The target was the ribonuclease E inhibitor RraB from Succinimonas.

Target sequence: MTDKVVMNEEETDEIPLAAIKDVAFFNDLDEIRTESETIVNDLLQDGASPEEVIEIEHFFACTDFNKLEKFVVEIDGIFGENIDIGDAEETEDVDGSTIFTVDFASWHKIDADEIMQEIEKFIPVCNQYDVVYDSWGTQLDDEEDLEEDETAPDDK

Starting nanobody, numbered sequentially along the chain: QVKLEESGGGSVQTGGSLRLTCAASGRTSRLFAMGWFRQAPGKEREFVSGIRKSGIVTGYADSVKGRFTISRDNAKNTVDLQMNSLKPEDTAIYYCAAIDYGGDFTREEYYKYWGQGTQVTVSS

Predicted starting complex, target first:
């Protein structure tokens, strides 16, 4: 038992391969499908019609702005007018590292297979550019109130 | 519909640690982000920390960076805030909150669902 224990603590570089490994781990199509089926079921239970075409927003995250921009360019080339690409946004984590996000809008019936056909096209490109597919959502009036704030109708 | 329940608040001495937990129930699959806010007496409620659904996008207020760590457990449907090196100025009511649709998770106006709050008191 000799004096050789200091190596791991001197290498304080972040985990460079963890970002690539974490991206592929997060971009698991089977898990994304399971979550998407749950979201669709929740929407239908809340009274949405399965024939209703809704706006879907897909949310993406990346630690490298240049990779995110290349990802956006490639997705735009694949989908063209069929997708609306929002502006990239930036936030900071506790380590001073930077996280970049972007969201895409597309339109689909409330149908998990239709939505997954689109996501299945995103994921290979996500993996290529180390982009995490975070989630998708939709802004339906799931509260069904026109006054979606706390105010009573007679006040406003 | 989403319901949020905080737990883990209490009293500790300066330098101590607490772990807050927010349990989410209901339509949690649609949640874009979850976060913690706090309000000290006589002050405006302020952002403490937030986490996106993937768990890779997190954020912290400058006053807590390096001391607090946010994490989520998708199997338990919970979000935790590990608070270390607590100071008297961390004394506040801590609120769990959630966003069901995109937005900036550092801004209070994007949060649709709120917990009841849990008191954290840090004594000298």
């Amino acid at each position: 038992m000799t004096d050789k224990v200091v190596m791991n603590e001197e290498e304080t570089d972040e985990i460079p391969l963890a970002a690539i490994k974490d991206v592929a781990f997060f971009n698991d199509l089977d898990e994304i499908r399971t979550e998407s089926e749950t979201i669709v079921n929740d929407l239908l239970q809340d009274g949405a019609s399965p024939e209703e075409v809704i706006e879907i927003e897909h949310f993406f995250a990346c630690t490298d702005f240049n990779k995110l921009e290349k990802f956006v360019v490639e997705i735009d080339g694949i989908f063209g007018e069929n997708i609306d690409i929002g502006d990239a946004e930036e936030t900071e984590d506790v380590d001073g590292s930077t996280i970049f996000t972007v969201d895409f809008a597309s339109w689909h019936k409330i149908d998990a297979d239709e939505i997954m056909q689109e996501i299945e096209k995103f994921i290979p490109v996500c993996n290529q550019y180390d982009v995490v597919y975070d989630s998708w959502g939709t802004q339906l009036d799931d509260e069904e109130d026109l006054e979606e704030d706390e105010t009573a109708p007679d006040d406003k | 519909q989403v319901k949020l329940e905080e737990s883990g608040g209490g009293s500790v001495q300066t330098g101590g640690s607490l772990r807050l937990t927010c349990a989410a129930s209901g339509r949690t699959s649609r949640l874009f982000a979850m976060g913690w806010f706090r309000q000290a007496p006589g002050k405006e409620r302020e952002f403490v920390s937030g986490i996106r659904k993937s768990g890779i996008v997190t954020g912290y207020a400058d006053s807590v960076k390096g001391r607090f760590t946010i994490s989520r457990d998708n199997a338990k449907n919970t979000v935790d805030l590990q608070m270390n090196s607590l100071k008297p100025e961390d004394t506040a009511i801590y609120y769990c909150a959630a966003i069901d649709y995109g937005g900036d998770f550092t801004r209070e106006e994007y949060y649709k669902y709120w917990g009841q709050g849990t008191q954290v008191t840090v004594s000298s």

All structures and binding effects here were predicted from computer models, and none was measured.

What F32Y/V57I/Y101W did to predicted binding was weaken it severely. In the parent, the best design so far, the nanobody's F32, V57 and Y101 lay against target F59, T101 and T138, respectively. Each mutation enlarged a side chain already touching the target, so crowding was possible. However, the variant could not be placed reliably, and no single mutation could be blamed.

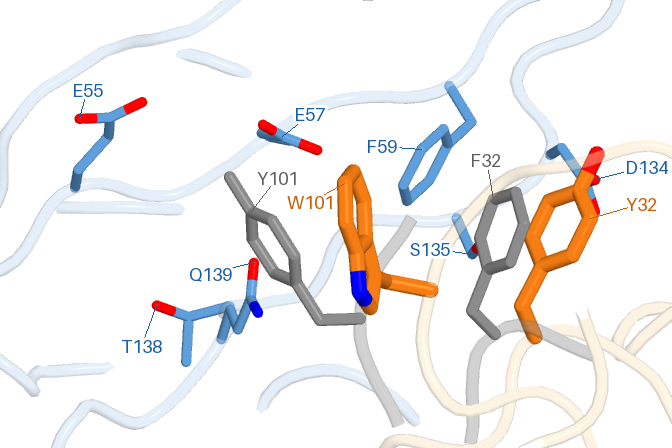
Y101W and F32Y near target E57, F59 and T138, with old side chains gray, new ones orange and target residues blue. Each close-up shows one of several predicted models, with close polar atoms joined by dashes; the text counts only contacts that most of the models share.

In the R52Y/V57E variant, predicted recognition of the target was much poorer. Binder R52, in CDR2, had formed a salt bridge with target D134, and V57 had rested on target T101. No dependable pose emerged. Removing a positive charge while adding a negative one probably suited this acidic protein badly.

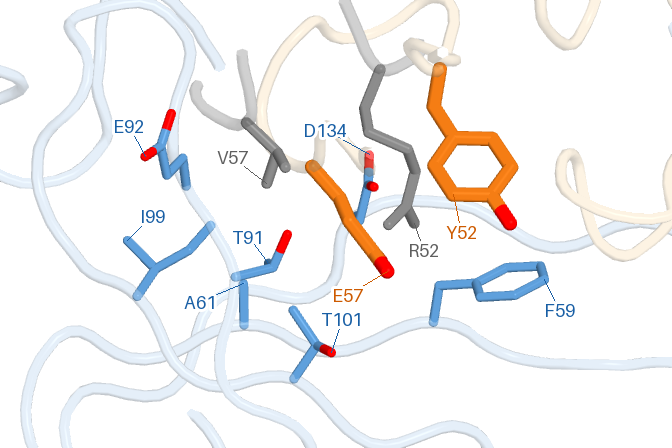
V57E and R52Y with target F59, E92, T101 and D134.

Under K53L/I56Q/Y101R, modeled binding was far worse. The parent's K53 had contacted target S135, I56 had covered V132, and Y101 had met T138. The variant's position on the target was uncertain. It had exchanged a branched hydrocarbon and an aromatic ring for polar side chains, so lost packing may have contributed, as may the removal of the lysine.

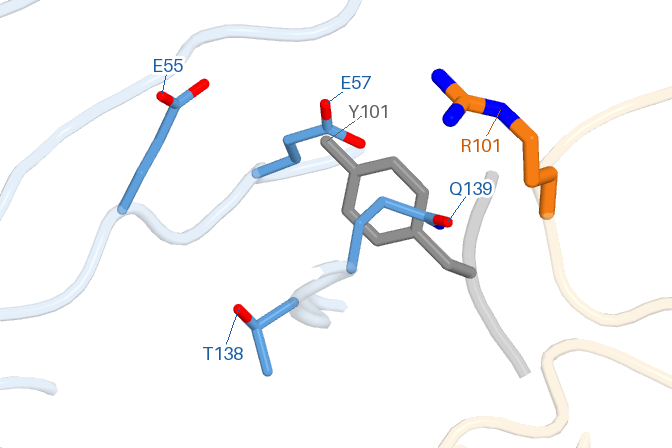
Y101R beside target E57, T138 and Q139.

When R30N/G102F was modeled, the complex was destabilized. Binder R30 in CDR1 had only grazed target D46, and G102 in CDR3 had only grazed target F59. Such faint contacts explained little, and the variant yielded no trustworthy pose. Glycine allows backbone shapes that other residues resist, so phenylalanine might have strained the loop.

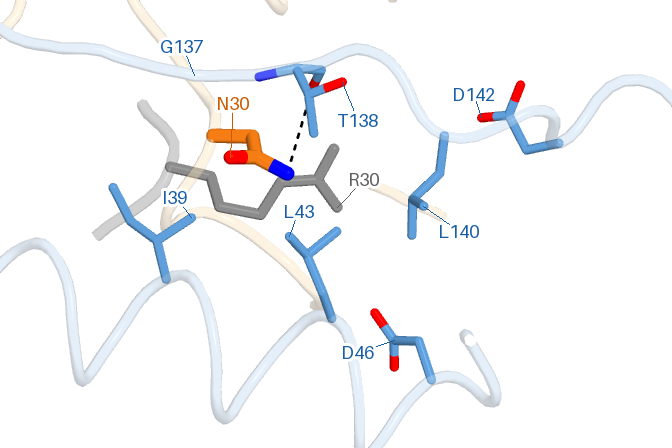
R30N near target I39, L43 and D46.

For mutant D100S/Y101W, predicted target binding was diminished. Within CDR3, D100 had made no lasting contact, while Y101 had leaned on target T138. The model did not settle on a binding arrangement, leaving the loss unexplained. Removing an acidic residue near an acidic target was evidently not enough in this combination.

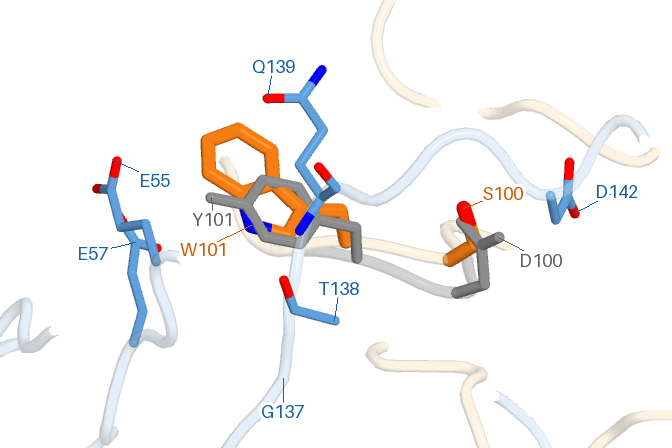
Y101W and D100S alongside target G137, T138 and Q139.

The model suggested that R52G/Y101I greatly hindered recognition of the target. Glycine could not replace the salt bridge from binder R52 to target D134, and isoleucine lacked the flat ring that Y101 had laid on target T138. Either loss could have mattered, but there was no credible pose to examine.

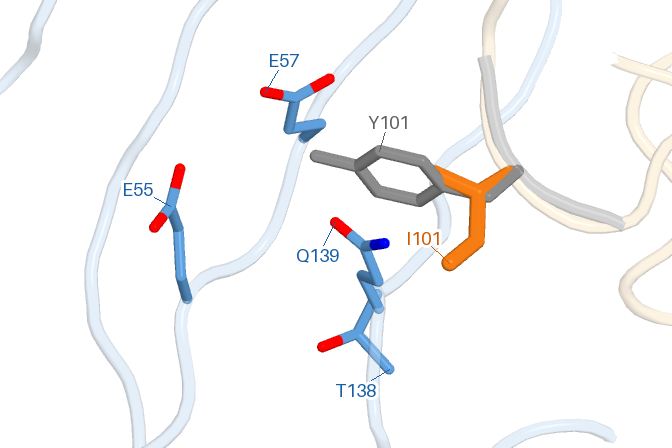
Y101I, overlaid on the parent's pose, near target E57, T138 and Q139.

What K53Y/Y101Q did to computed binding was weaken it sharply. Binder K53 and Y101 had touched target S135 and T138, and the new contacts could not be established. Like K53L/I56Q/Y101R, this variant gave up both a positive charge in CDR2 and the aromatic ring in CDR3, so their separate roles remained unresolved.

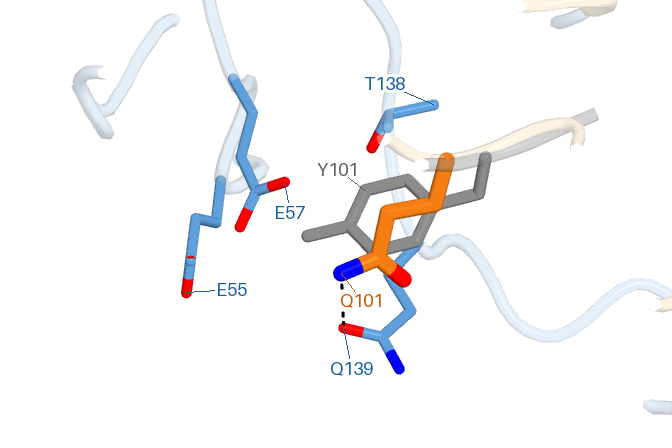
Y101Q with target E57, T138 and Q139.

In the R30I/S54R/D100T variant, predicted recognition was better, and it became the parent. Where binder R30 had brushed target D46, I30 packed against L43, matching one hydrocarbon side chain with another on a target helix. S54 had engaged only target D134. The longer R54 kept packing and a backbone hydrogen bond there, and also lay on F26, hydrogen-bonded to the backbones of F26 and Y133, and formed a salt bridge with E31. Unlike D100, T100 held the target, through hydrogen bonds to the T138 backbone.

The pose shifted as well. Binder S29 reached target I39 and F32 reached W136 and G137, while I56 and V57 left target V132 and T101. With new contacts at every mutated site, the credit could not be divided.

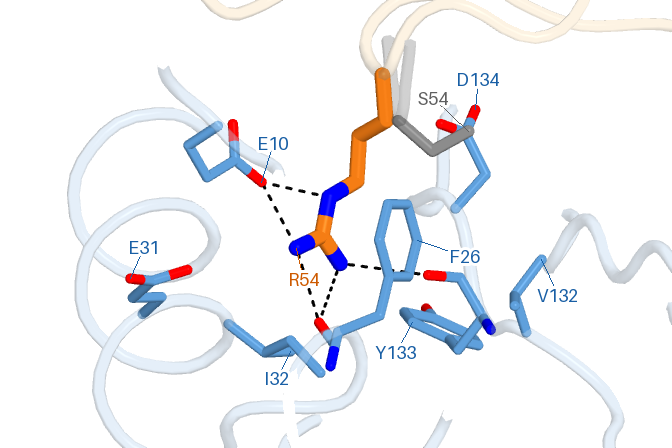
S54R among target F26, E31, Y133 and D134.

Under R52Y/G102I, modeled binding was worse. Binder Y52 still packed on target F59, as arginine had, but lost the salt bridge to D134. I102 lay against target E57, F59 and D103, at the cost of glycine's backbone hydrogen bond to E57. Elsewhere, I56 traded target A61 for F26 and V132, and V57 and K65 lost target V94 and E92. The added packing apparently did not repay the lost polar interactions.

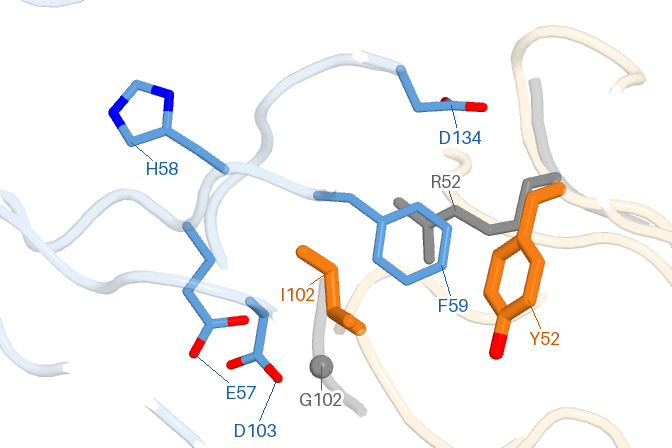
G102I and R52Y near target E57, F59, D103 and D134.

When R54S/T100S was modeled, the complex was less stable. The restored binder S54 hydrogen-bonded to target D134 but could not reach F26, E31 or Y133. S100 lost threonine's hold on the target T138 backbone, perhaps because a beta-branched residue had helped shape the loop. The pose moved, and binder G102 no longer bonded to target E57. Since I30 was still present, the result pointed to a real contribution from R54, T100 or both.

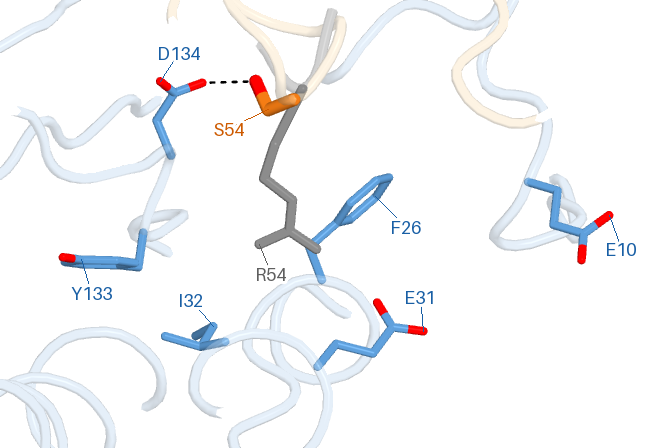
R54S with target F26, E31, Y133 and D134.

For mutant R27K/I56R, predicted binding was greatly diminished. Binder R27 had lain along target D42, Q45 and D46, with a hydrogen bond to Q45 and a salt bridge to D46. I56 had packed on target F59, A61 and D134. The variant found no reliable placement. Lysine keeps the charge but lacks arginine's broad hydrogen-bonding group, while R56 would have brought a charge onto a partly nonpolar patch.

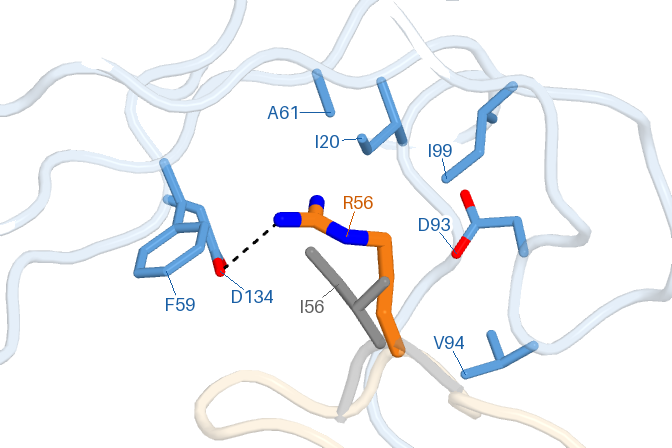
I56R near target F59, A61, V94 and D134.

The model suggested that G103K/Y113A hindered recognition. Binder G103 had scarcely met target E57 and D103, whereas K103 formed a salt bridge with target D103. Binder position 113 made no stable contact before or after. Although Y101 gained a hydrogen bond to target E57, the pose shifted, pulling binder F32 off target W136 and G137 and separating R54 from E31. The new salt bridge seemed not to offset these losses, though Y113A might also have altered the loop's support.

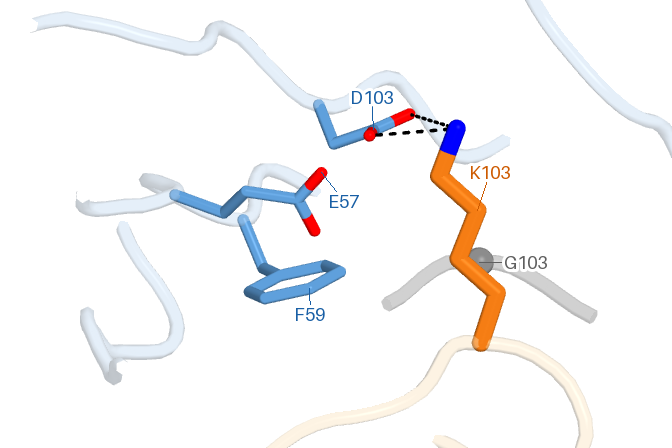
G103K beside target E57, F59 and D103.

What S29Y/G102R did to predicted binding was weaken it markedly. Binder S29 had fitted against target T38 and I39 and hydrogen-bonded to D42. The bulkier Y29 sat farther along that helix, on D42 and L43, and bonded to D46. R102 touched target E57 but lost glycine's backbone hydrogen bond. Binder R27 also came off target D42, and K53 off E35, suggesting that the larger side chains disturbed a close fit.

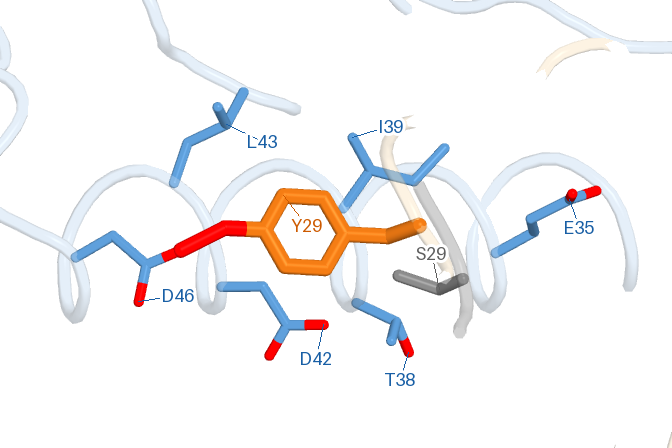
S29Y along target T38, I39, D42, L43 and D46.

In the V57P/Y101W variant, predicted recognition improved, and both mutations were carried forward. Binder W101 covered target T138 and Q139, as tyrosine had. P57 only skimmed target T91, E92 and D93, where valine had packed on E92, D93 and V94. Binder I56 gained target I20 and F26 but left A61, framework T69 reached target P16, and the R54 and K65 contacts with target E31 and E92 were lost.

These contacts did not clearly explain the gain, although proline may have stiffened CDR2 favorably. Y101W had already appeared in two poorer variants, so its effect either depended on context or had been masked by its companion mutations.

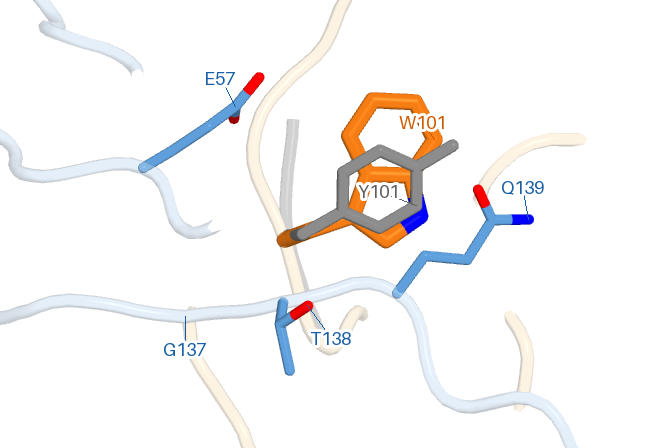
Y101W next to target E57, T138 and Q139.

Under S29M/P57N/K112F, modeled binding was far worse. Binder S29 had hydrogen-bonded to target D42, and P57 had sat lightly by target T91, E92 and D93. K112 in CDR3 had bonded to the target L140 backbone and formed a salt bridge with D142. No convincing pose remained. Neither methionine nor phenylalanine could supply those polar side-chain interactions, and asparagine removed proline's constraint on the backbone.

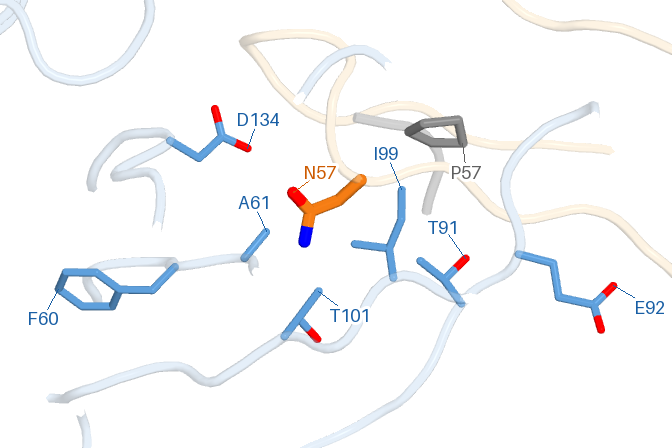
P57N, superimposed on the parent's pose, near target A61, T91 and E92.

When I99S/F105Y was modeled, the complex was stabilized, and this variant became the parent. In CDR3, F105 had barely reached target F59, whereas the hydroxyl of Y105 allowed a hydrogen bond to target E89. Binder position 99 had no persistent contact as either residue. Binder I30 gained target D42, F32 gained E57, and K53 formed a backbone hydrogen bond to D134. Meanwhile, S29 left target T38 and I39, and R54 lost a bond to the D134 backbone. The new tyrosine bond was a plausible cause, but an indirect effect of I99S could not be excluded.

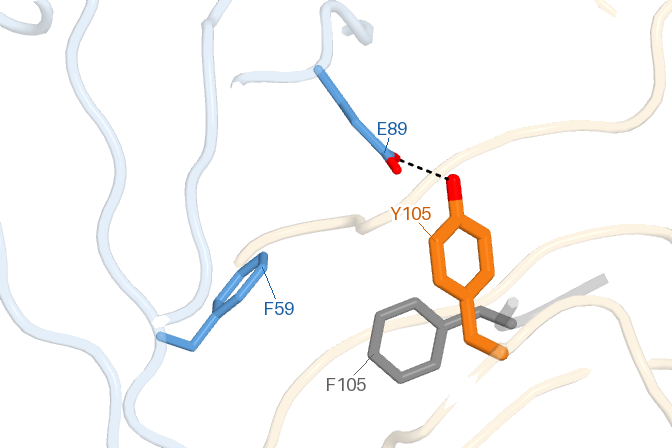
F105Y with target F59 and E89.

For mutant F32Y/G103D/Y113L, predicted binding was diminished. Binder Y32 kept phenylalanine's packing on target E57, F59, S135, W136 and G137, and added a hydrogen bond to the E57 backbone. The binder's new D103 lost glycine's backbone bond to target E57, possibly through repulsion between the acids. Position 113 again stayed clear of the target. Binder S29 regained target T38, but R27 and I30 lost packing on Q45 and D42.

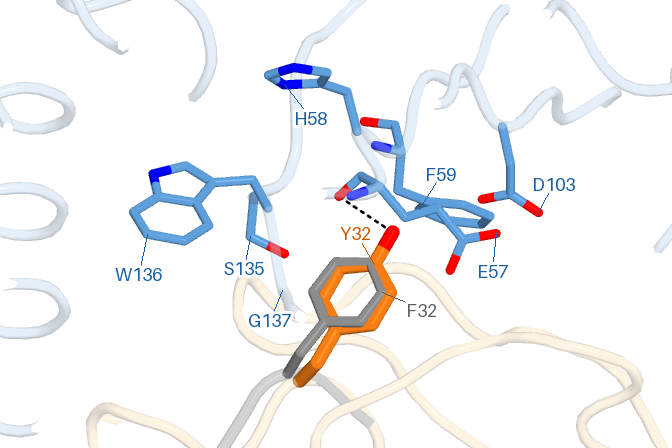
F32Y among target E57, F59, S135, W136 and G137.

The best design overall carried R30I/S54R/V57P/I99S/D100T/Y101W/F105Y. It had a confidently modeled interface and was predicted to bind far better than the starting nanobody.

Final sequence: QVKLEESGGGSVQTGGSLRLTCAASGRTSILFAMGWFRQAPGKEREFVSGIRKRGIPTGYADSVKGRFTISRDNAKNTVDLQMNSLKPEDTAIYYCAASTWGGDYTREEYYKYWGQGTQVTVSS

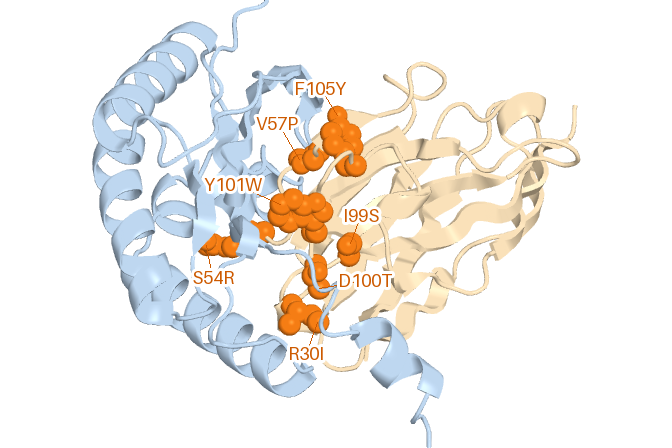
The whole final complex, with the target pale blue, the binder pale orange and side chains that differ from the start as orange spheres.

The predictions favored a binder that met this target's acids with positive or hydrogen-bonding groups and covered its nonpolar patches closely. Along the target helix, that meant binder R27 at Q45 and D46, a small polar S29 at D42, and a hydrophobic I30 on L43. On the target's strands, it meant an aromatic F32 over F59 and S135 to G137, and a nonpolar I56 against F59, A61 and nearby I20 and F26. CDR2 kept its basic side chains, with R52 paired with target E57, K53 with E35, and R54 reaching the F25 and F26 backbones. Its P57 rested on target D93 and V94.

In CDR3, the favored residues were T100 at the target T138 backbone, an aromatic W101 on T138 and Q139, glycines at 102 and 103 bonding to target E57, Y105 at E89, and K112 at the L140 backbone. The predictions disfavored variants that removed basic residues at binder positions 52, 53 or 112, enlarged S29, made I56 polar, lost the ring at 101, or replaced either glycine. Because mutations always came in groups, these preferences were inferences, but added contacts repeatedly failed to help when established ones were lost in exchange for bulkier side chains.